Biochemist: A tryptophan sits in the loop at the tail of our target, a PIN domain-containing protein from Micromonospora, beside a site built from helix and strands. The binder is a nanobody, numbered sequentially along its chain.

Target: MNGLVLDTSALLAYASGTSVEPGAMLTLAQEDPEQQVWIPALCLGQAQLELAGTAAVAMLDLLFREDHDIHVAVFDAATSRRVARIAARSQVPLDVAHAVATAVLYRCYLVTRDPKAVSSAMPPGLELLDISEGWD

Starting binder: EVQLVESGGGLVQPGRSLTLSCAASGFNVDKSLMGWYRQAPGKQRELVAAILYVLTSYADSVKGRFTISRDNAKNSIYLQMNSLRPEDTALYYCARGTGHDPTGFQVWGQGTQVTVSS

In silico complex, binder last:
Amino acid sequence: MNGLVLDTSALLAYASGTSVEPGAMLTLAQEDPEQQVWIPALCLGQAQLELAGTAAVAMLDLLFREDHDIHVAVFDAATSRRVARIAARSQVPLDVAHAVATAVLYRCYLVTRDPKAVSSAMPPGLELLDISEGWD
Amino acid sequence: EVQLVESGGGLVQPGRSLTLSCAASGFNVDKSLMGWYRQAPGKQRELVAAILYVLTSYADSVKGRFTISRDNAKNSIYLQMNSLRPEDTALYYCARGTGHDPTGFQVWGQGTQVTVSS
């Protein structure tokens, strides 16, 4: 596995400060040059929408500081068909499907606080990192 | 009660290898930030390696020589130390943290001595 994909739920946990685990995971991943951190554009947009008008939305901007080597997986015409197929086949929202598609494309662990929302869409050979429980 | 028990230290010659073990009780290592620290006489304790889920990190002085690992069935973490050098001589501690703040680690074991000497 080549790194991490943060889904909407992981981004919300990071931004709200109610869970320390996403920040610790980002810190550790950035100390290993072989570990990449990907944020699907649809997950970023959904998190920005849910946090709109709150102070927490500014925390999402901190992910993209120069000393954080974090990548956004764009949602363009080239990826839209794959994401739509995942969403239809697994009956999940587009942000979930984009997270799965990104994890497949870059061979990453899918990090989530809502494993129930994503696990039905996960293909064989990819791993889910459930951060919903067991932190402090 | 949370406890950490280190073992596997000893006296070895430069260039040789050792594996340190840390048995944990009172919590699950698989979902905890875990680390190995070391402290040489008269020096400050320094982080050697850390593990959280699938992620690992290492001090620059040990990268490529040391490997941290976890065995969830034994609720244990390990430090494989290869190509040992005299400057690796220290008391090695297993530690548990939250990853929450800059001070990091809250629970410590008693330590296991590693001495690398000709």

Structural biologist: The structures and outcomes here are all computed predictions, and real binding may differ.

Biochemist: The first design changes binder Val54 to Gly in CDR2, with Gly99 to Ala and His100 to Phe in CDR3. Val54 rests on target Tyr109 and Leu129; the others graze target Val20. Is this affinity-enhancing, affinity-reducing or neutral?

Structural biologist: Affinity-reducing, by prediction, with no reliable placement of the binder. Losing valine's hydrophobic contact may contribute, but the edits can't be separated.

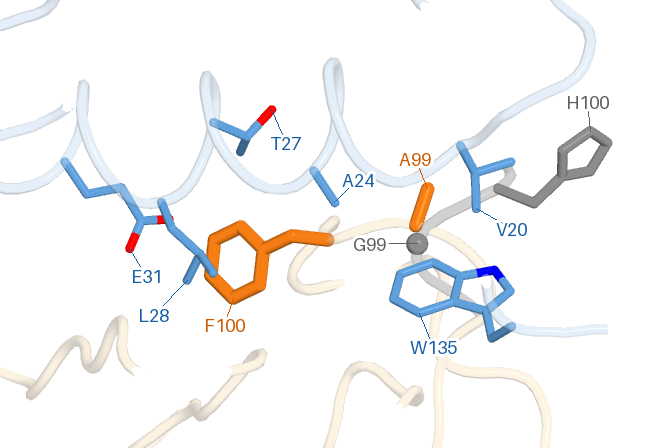
Gly99 to Ala and His100 to Phe, with old side chains gray, new ones orange and target residues, including Val20 and Leu28, blue. Throughout, dashed lines are the polar contacts of just the one model drawn; some don't hold up in repeat predictions, and the text doesn't count them.

Biochemist: Relative to the start, would His100 to Pro alone, at that light Val20 contact, be expected to raise or lower binding?

Structural biologist: Raise it, most likely, making this the running best. Proline still only grazes Val20, and binder Leu52 loses target Trp135, so the contacts don't explain the gain.

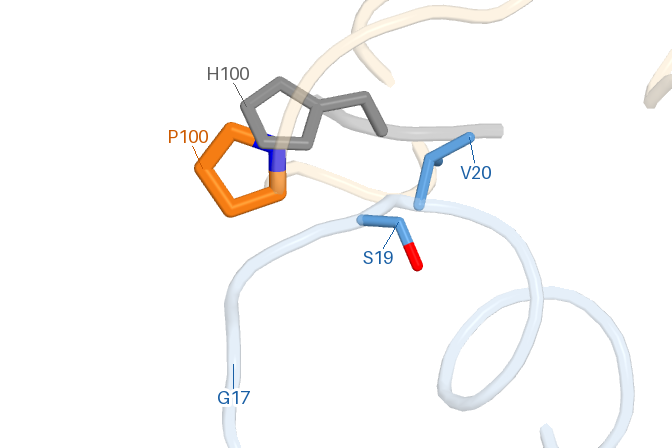
His100 to Pro, with target Gly17, Ser19 and Val20.

Biochemist: Binder Leu52, in CDR2, lies against the target helix at Glu21, Ala24 and Met25. After Leu52 to Met, is binding more or less avid?

Structural biologist: Less avid, the prediction suggests. Methionine meets the same residues, so perhaps the branched, less flexible leucine fits them better.

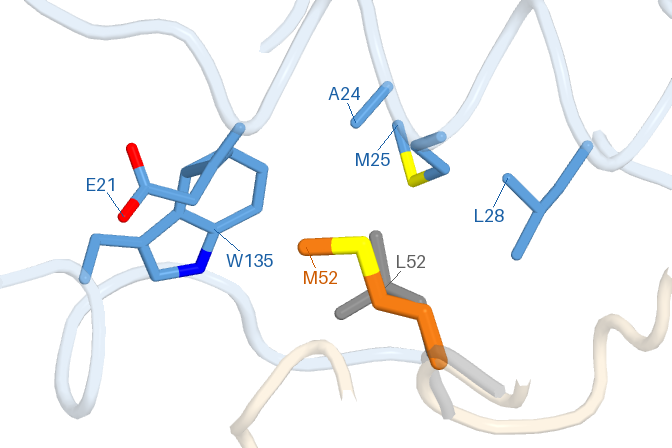
Leu52 to Met, with target Glu21, Ala24 and Met25.

Biochemist: Consider Pro102 to Gly, at a CDR3 position without lasting target contact. Does it raise, lower or preserve binding?

Structural biologist: Lowers it, as modelled. Glycine finds no partner either; it may make the loop too flexible.

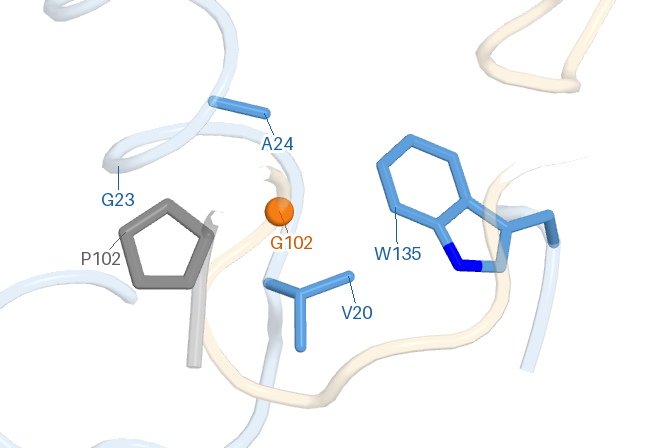
Pro102 to Gly, with target Val20, Gly23 and Ala24.

Biochemist: Take Leu52 to Trp, Gly99 to Phe and Pro102 to Thr. The leucine sits on the helix, the glycine brushes Val20 and the proline stays clear. How would you classify this design?

Structural biologist: Strongly affinity-reducing in the prediction, with no dependable bound arrangement. The aromatic rings may crowd the helix, though no single edit can be blamed.

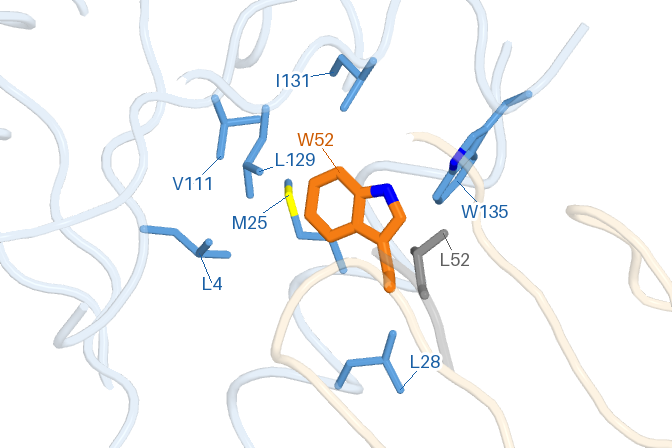
Leu52 to Trp, with target Met25, Leu28 and Trp135.

Biochemist: Next come Lys31 to His in CDR1, Val54 to Met and Pro102 to Trp. The lysine touches target Glu133 and Gly134, the valine Tyr109, and the proline nothing consistently. Would binding rise or fall against the running best?

Structural biologist: It is expected to fall. His31 only skims the target, although Met54 meets target Leu4, Tyr109 and Leu129, and Trp102 reaches target Thr27 and Leu28. Added contact apparently needn't mean a better fit.

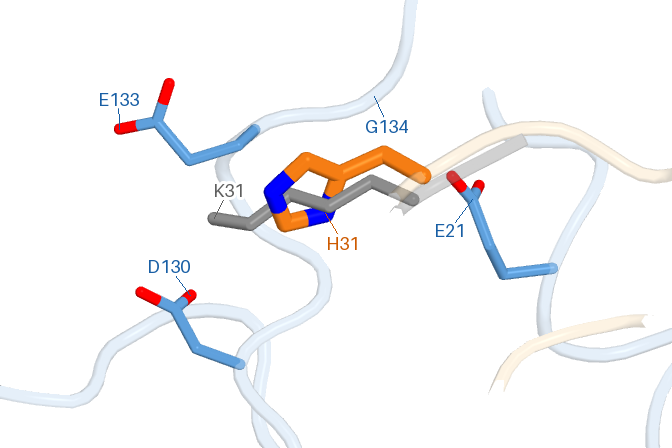
Lys31 to His, with target Glu21, Asp130, Glu133 and Gly134.

Biochemist: Now Asp30 to Glu, Tyr53 to Arg and Gly99 to Lys. Asp30 in CDR1 has no regular partner, Tyr53 in CDR2 lies on target Met25, Leu129 and Ile131, and Gly99 grazes Val20. Does this bind more or less avidly?

Structural biologist: More avidly, by prediction, and all three edits carry forward. Arg53 forms a salt bridge with target Glu21 and a hydrogen bond to the backbone of target Asp130, while Glu30 and Lys99 stay unengaged. The binder shifts, bringing its Leu33 and Leu52 onto Trp135 and its Thr98 onto Val20. Arginine plausibly suits this acidic edge, but its effect isn't isolated.

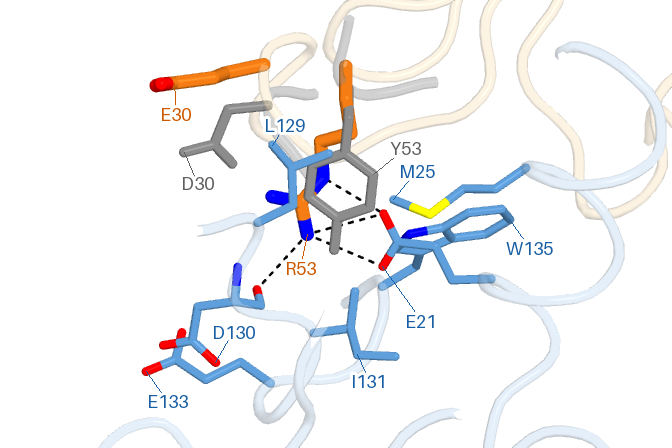
Tyr53 to Arg and Asp30 to Glu, with target Glu21, Leu129 and Asp130.

Biochemist: Consider Leu52 to Arg, where leucine now touches Glu21, Ala24, Met25 and Trp135. Is binding raised, lowered or preserved?

Structural biologist: Sharply lowered, as computed, and the binder has no convincing placement. Despite nearby Glu21, this largely hydrophobic patch probably accommodates a long, charged side chain poorly.

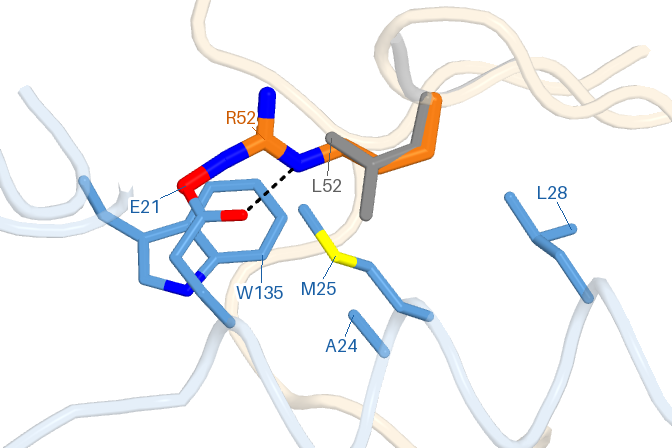
Leu52 to Arg, with target Glu21, Met25 and Trp135.

Biochemist: And how would you classify Leu52 to Asp, among those same neighbours?

Structural biologist: Strongly affinity-reducing in the model, again without a trustworthy complex. With either charge faring badly, the likely costs are lost hydrophobic contact and stripping water from a charged group.

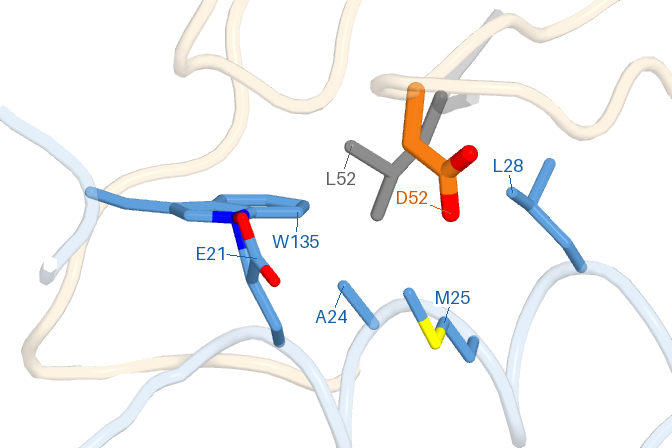
Leu52 to Asp, with target Glu21, Ala24 and Met25.

Biochemist: In CDR3, Thr98 rests on Val20, Pro100 now lies against target Ala24, Thr27 and Leu28, and Thr103 has no stable contact. Would Thr98 to Asp, Pro100 to His and Thr103 to Gly raise or lower predicted binding?

Structural biologist: Lower it, most likely. All three replacements make only glancing contact. Losing proline's fit against the helix may outweigh gains elsewhere, such as binder Lys99 meeting Trp135, though the other edits could matter too.

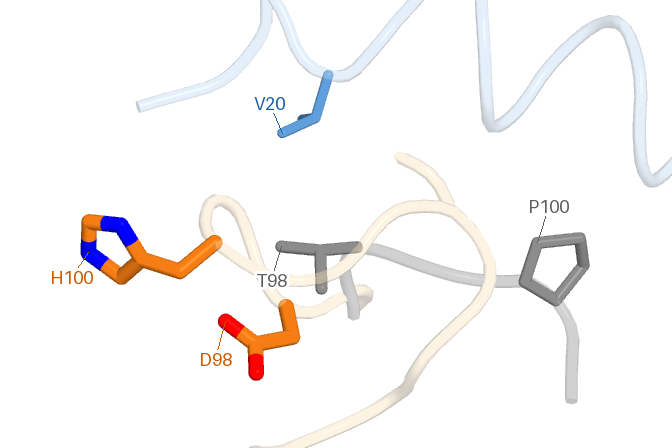
Pro100 to His and Thr98 to Asp near target Val20, with the old binder laid onto the new pose.

Biochemist: Binder Ser32, in CDR1, has no persistent partner. After Ser32 to Arg, is binding more or less avid?

Structural biologist: Far more avid, the prediction says, and this becomes the running best. Arg32 lies against Trp135 and forms a salt bridge with target Asp136, while binder Leu55 regains target Leu4. Arginine seems to offer both the reach to cover the ring and the charge to pair with the acid.

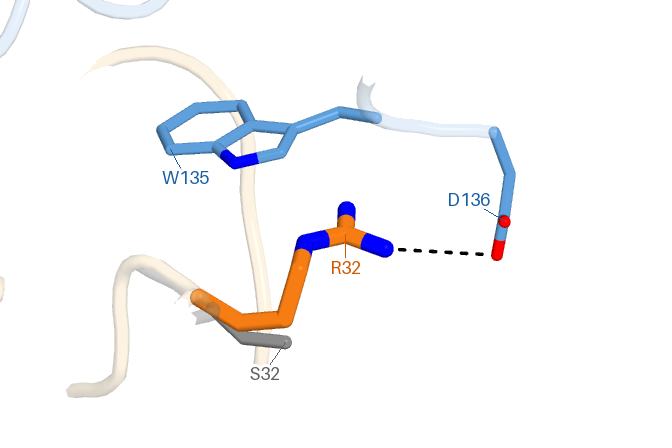
Ser32 to Arg, with target Trp135 and Asp136.

Biochemist: Consider Ala50 to Ser, Ile51 to Val and Thr98 to Ser. The first two, in CDR2, brush Leu28; the threonine contacts Val20 and Trp135. Does that raise, lower or preserve binding?

Structural biologist: Lowers it, by prediction. The light Leu28 contacts persist, and Ser98 keeps Trp135 but loses Val20. Threonine's missing methyl group is one possible cause among these edits.

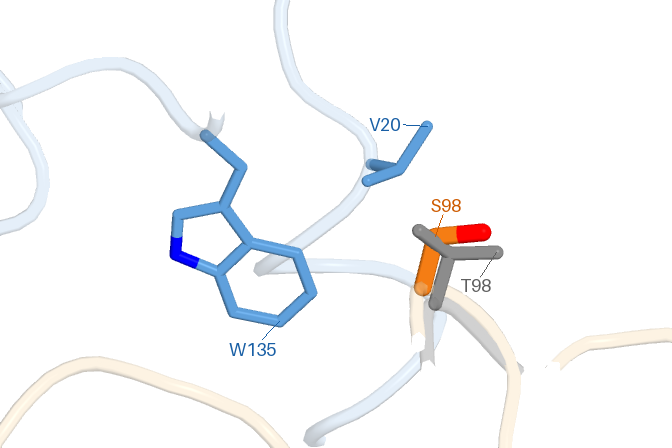
Thr98 to Ser, with target Val20 and Trp135.

Biochemist: Classify Arg53 to Ala, Leu55 to Gly and Gly97 to Arg. Arg53 engages Glu21, Leu129 and Asp130; Leu55 in CDR2 nestles among target Leu4, Met25, Leu28, Ala29 and Gln35; Gly97 in CDR3 skims Trp135.

Structural biologist: Predicted to be strongly affinity-reducing, with no reliable docked position. Removing two well-connected side chains could explain that, as could the added bulk at position 97.

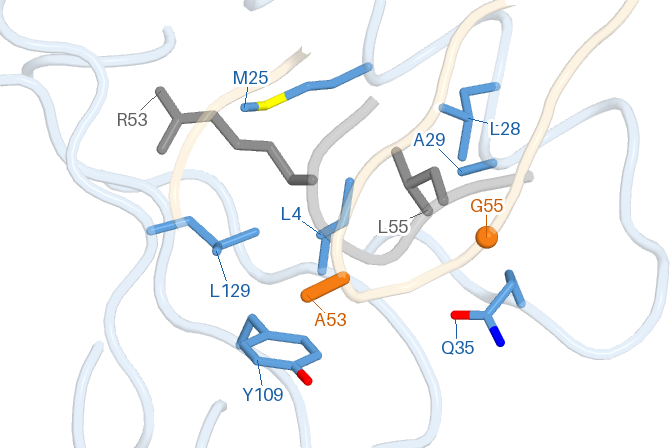
Arg53 to Ala and Leu55 to Gly, with target Leu4, Met25, Leu28 and Leu129.

Biochemist: Relative to the running best, would Gly97 to Tyr alone, beside Trp135, raise or lower binding?

Structural biologist: A large drop is expected. Tyrosine finds no lasting contact. Binder Thr98 loses Trp135, Leu55 loses Leu4, and Pro100 trades Ala24 for Val20, although Leu33 gains Leu28. Glycine's small size or backbone freedom probably lets CDR3 settle.

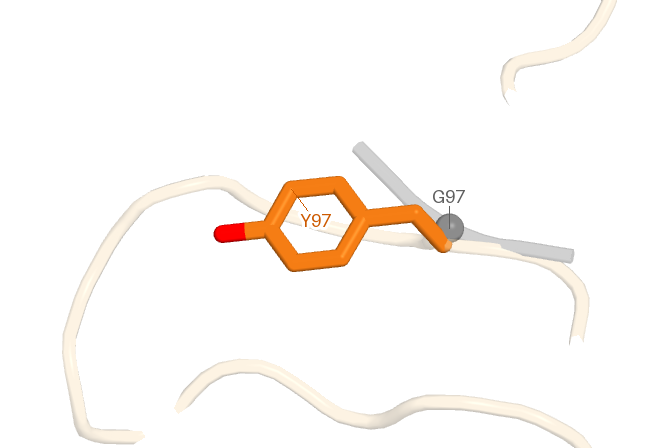
Gly97 to Tyr, with no target residue close enough to be drawn.

Biochemist: After Leu55 to Asn alone, in that cluster around Leu4, Met25 and Leu28, does the binder hold more or less avidly?

Structural biologist: Much less avidly, as modelled. Asparagine keeps Leu28 and Ala29 and hydrogen-bonds to Gln35, but gives up Leu4 and Met25; binder Leu52 also loses Glu21. The hydrogen bond apparently can't repay the lost hydrophobic contact.

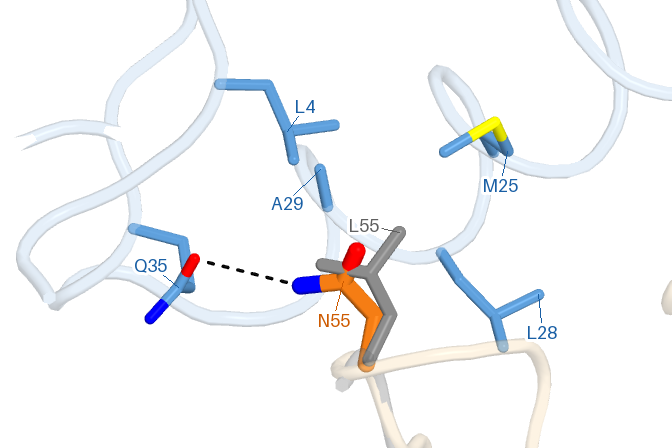
Leu55 to Asn, with target Leu4, Met25, Leu28, Ala29 and Gln35.

Biochemist: Consider Arg32 to Tyr, replacing the partner of Trp135 and Asp136. Does it raise, lower or preserve binding?

Structural biologist: Lowers it, in the prediction. Tyrosine still lies on Trp135, but the salt bridge goes, as does Leu55's contact with Leu4. That suggests arginine's charge matters alongside its size.

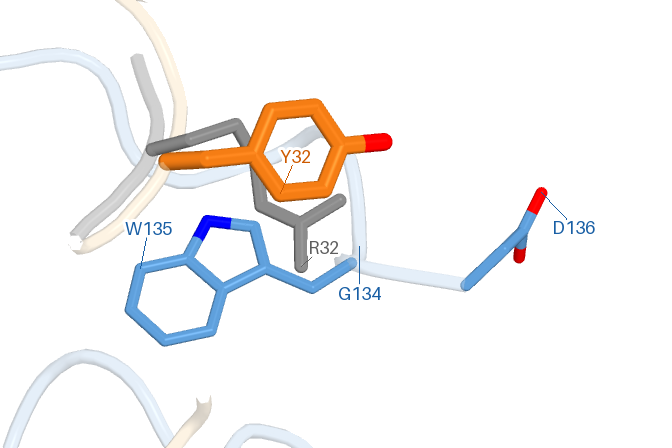
Arg32 to Tyr, with target Gly134, Trp135 and Asp136.

Biochemist: Which design comes out best overall?

Structural biologist: The one carrying Asp30 to Glu, Ser32 to Arg, Tyr53 to Arg, Gly99 to Lys and His100 to Pro. Its predicted binding is far better than the start's, and its interface is confidently modelled.

Its sequence: EVQLVESGGGLVQPGRSLTLSCAASGFNVEKRLMGWYRQAPGKQRELVAAILRVLTSYADSVKGRFTISRDNAKNSIYLQMNSLRPEDTALYYCARGTKPDPTGFQVWGQGTQVTVSS

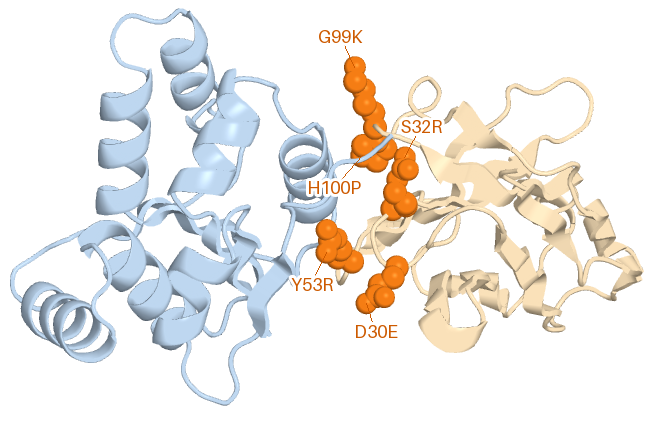
The whole final complex, target pale blue and binder pale orange, with side chains that differ from the start as orange spheres.

Biochemist: So what does this target want from a binder?

Structural biologist: The predictions favor a hydrophobic centre with positive charges around it. Binder Leu52 and Leu55 cover the target helix around Met25 and Leu28, Val54 meets Tyr109, and Pro100 lies along that same helix. Target Trp135 is surrounded by binder Arg32, Leu33, Leu52 and Thr98. At the acidic rim, binder Arg32 and Arg96 pair with Asp136, Lys31 with Glu133, and Arg53 with Glu21; of these, only Arg32 is supported by single edits.

They also favor keeping binder Gly97 and Pro102, probably for loop shape, and avoiding charge or methionine at position 52, a small polar side chain at 55, and loss of the positive charge at 32.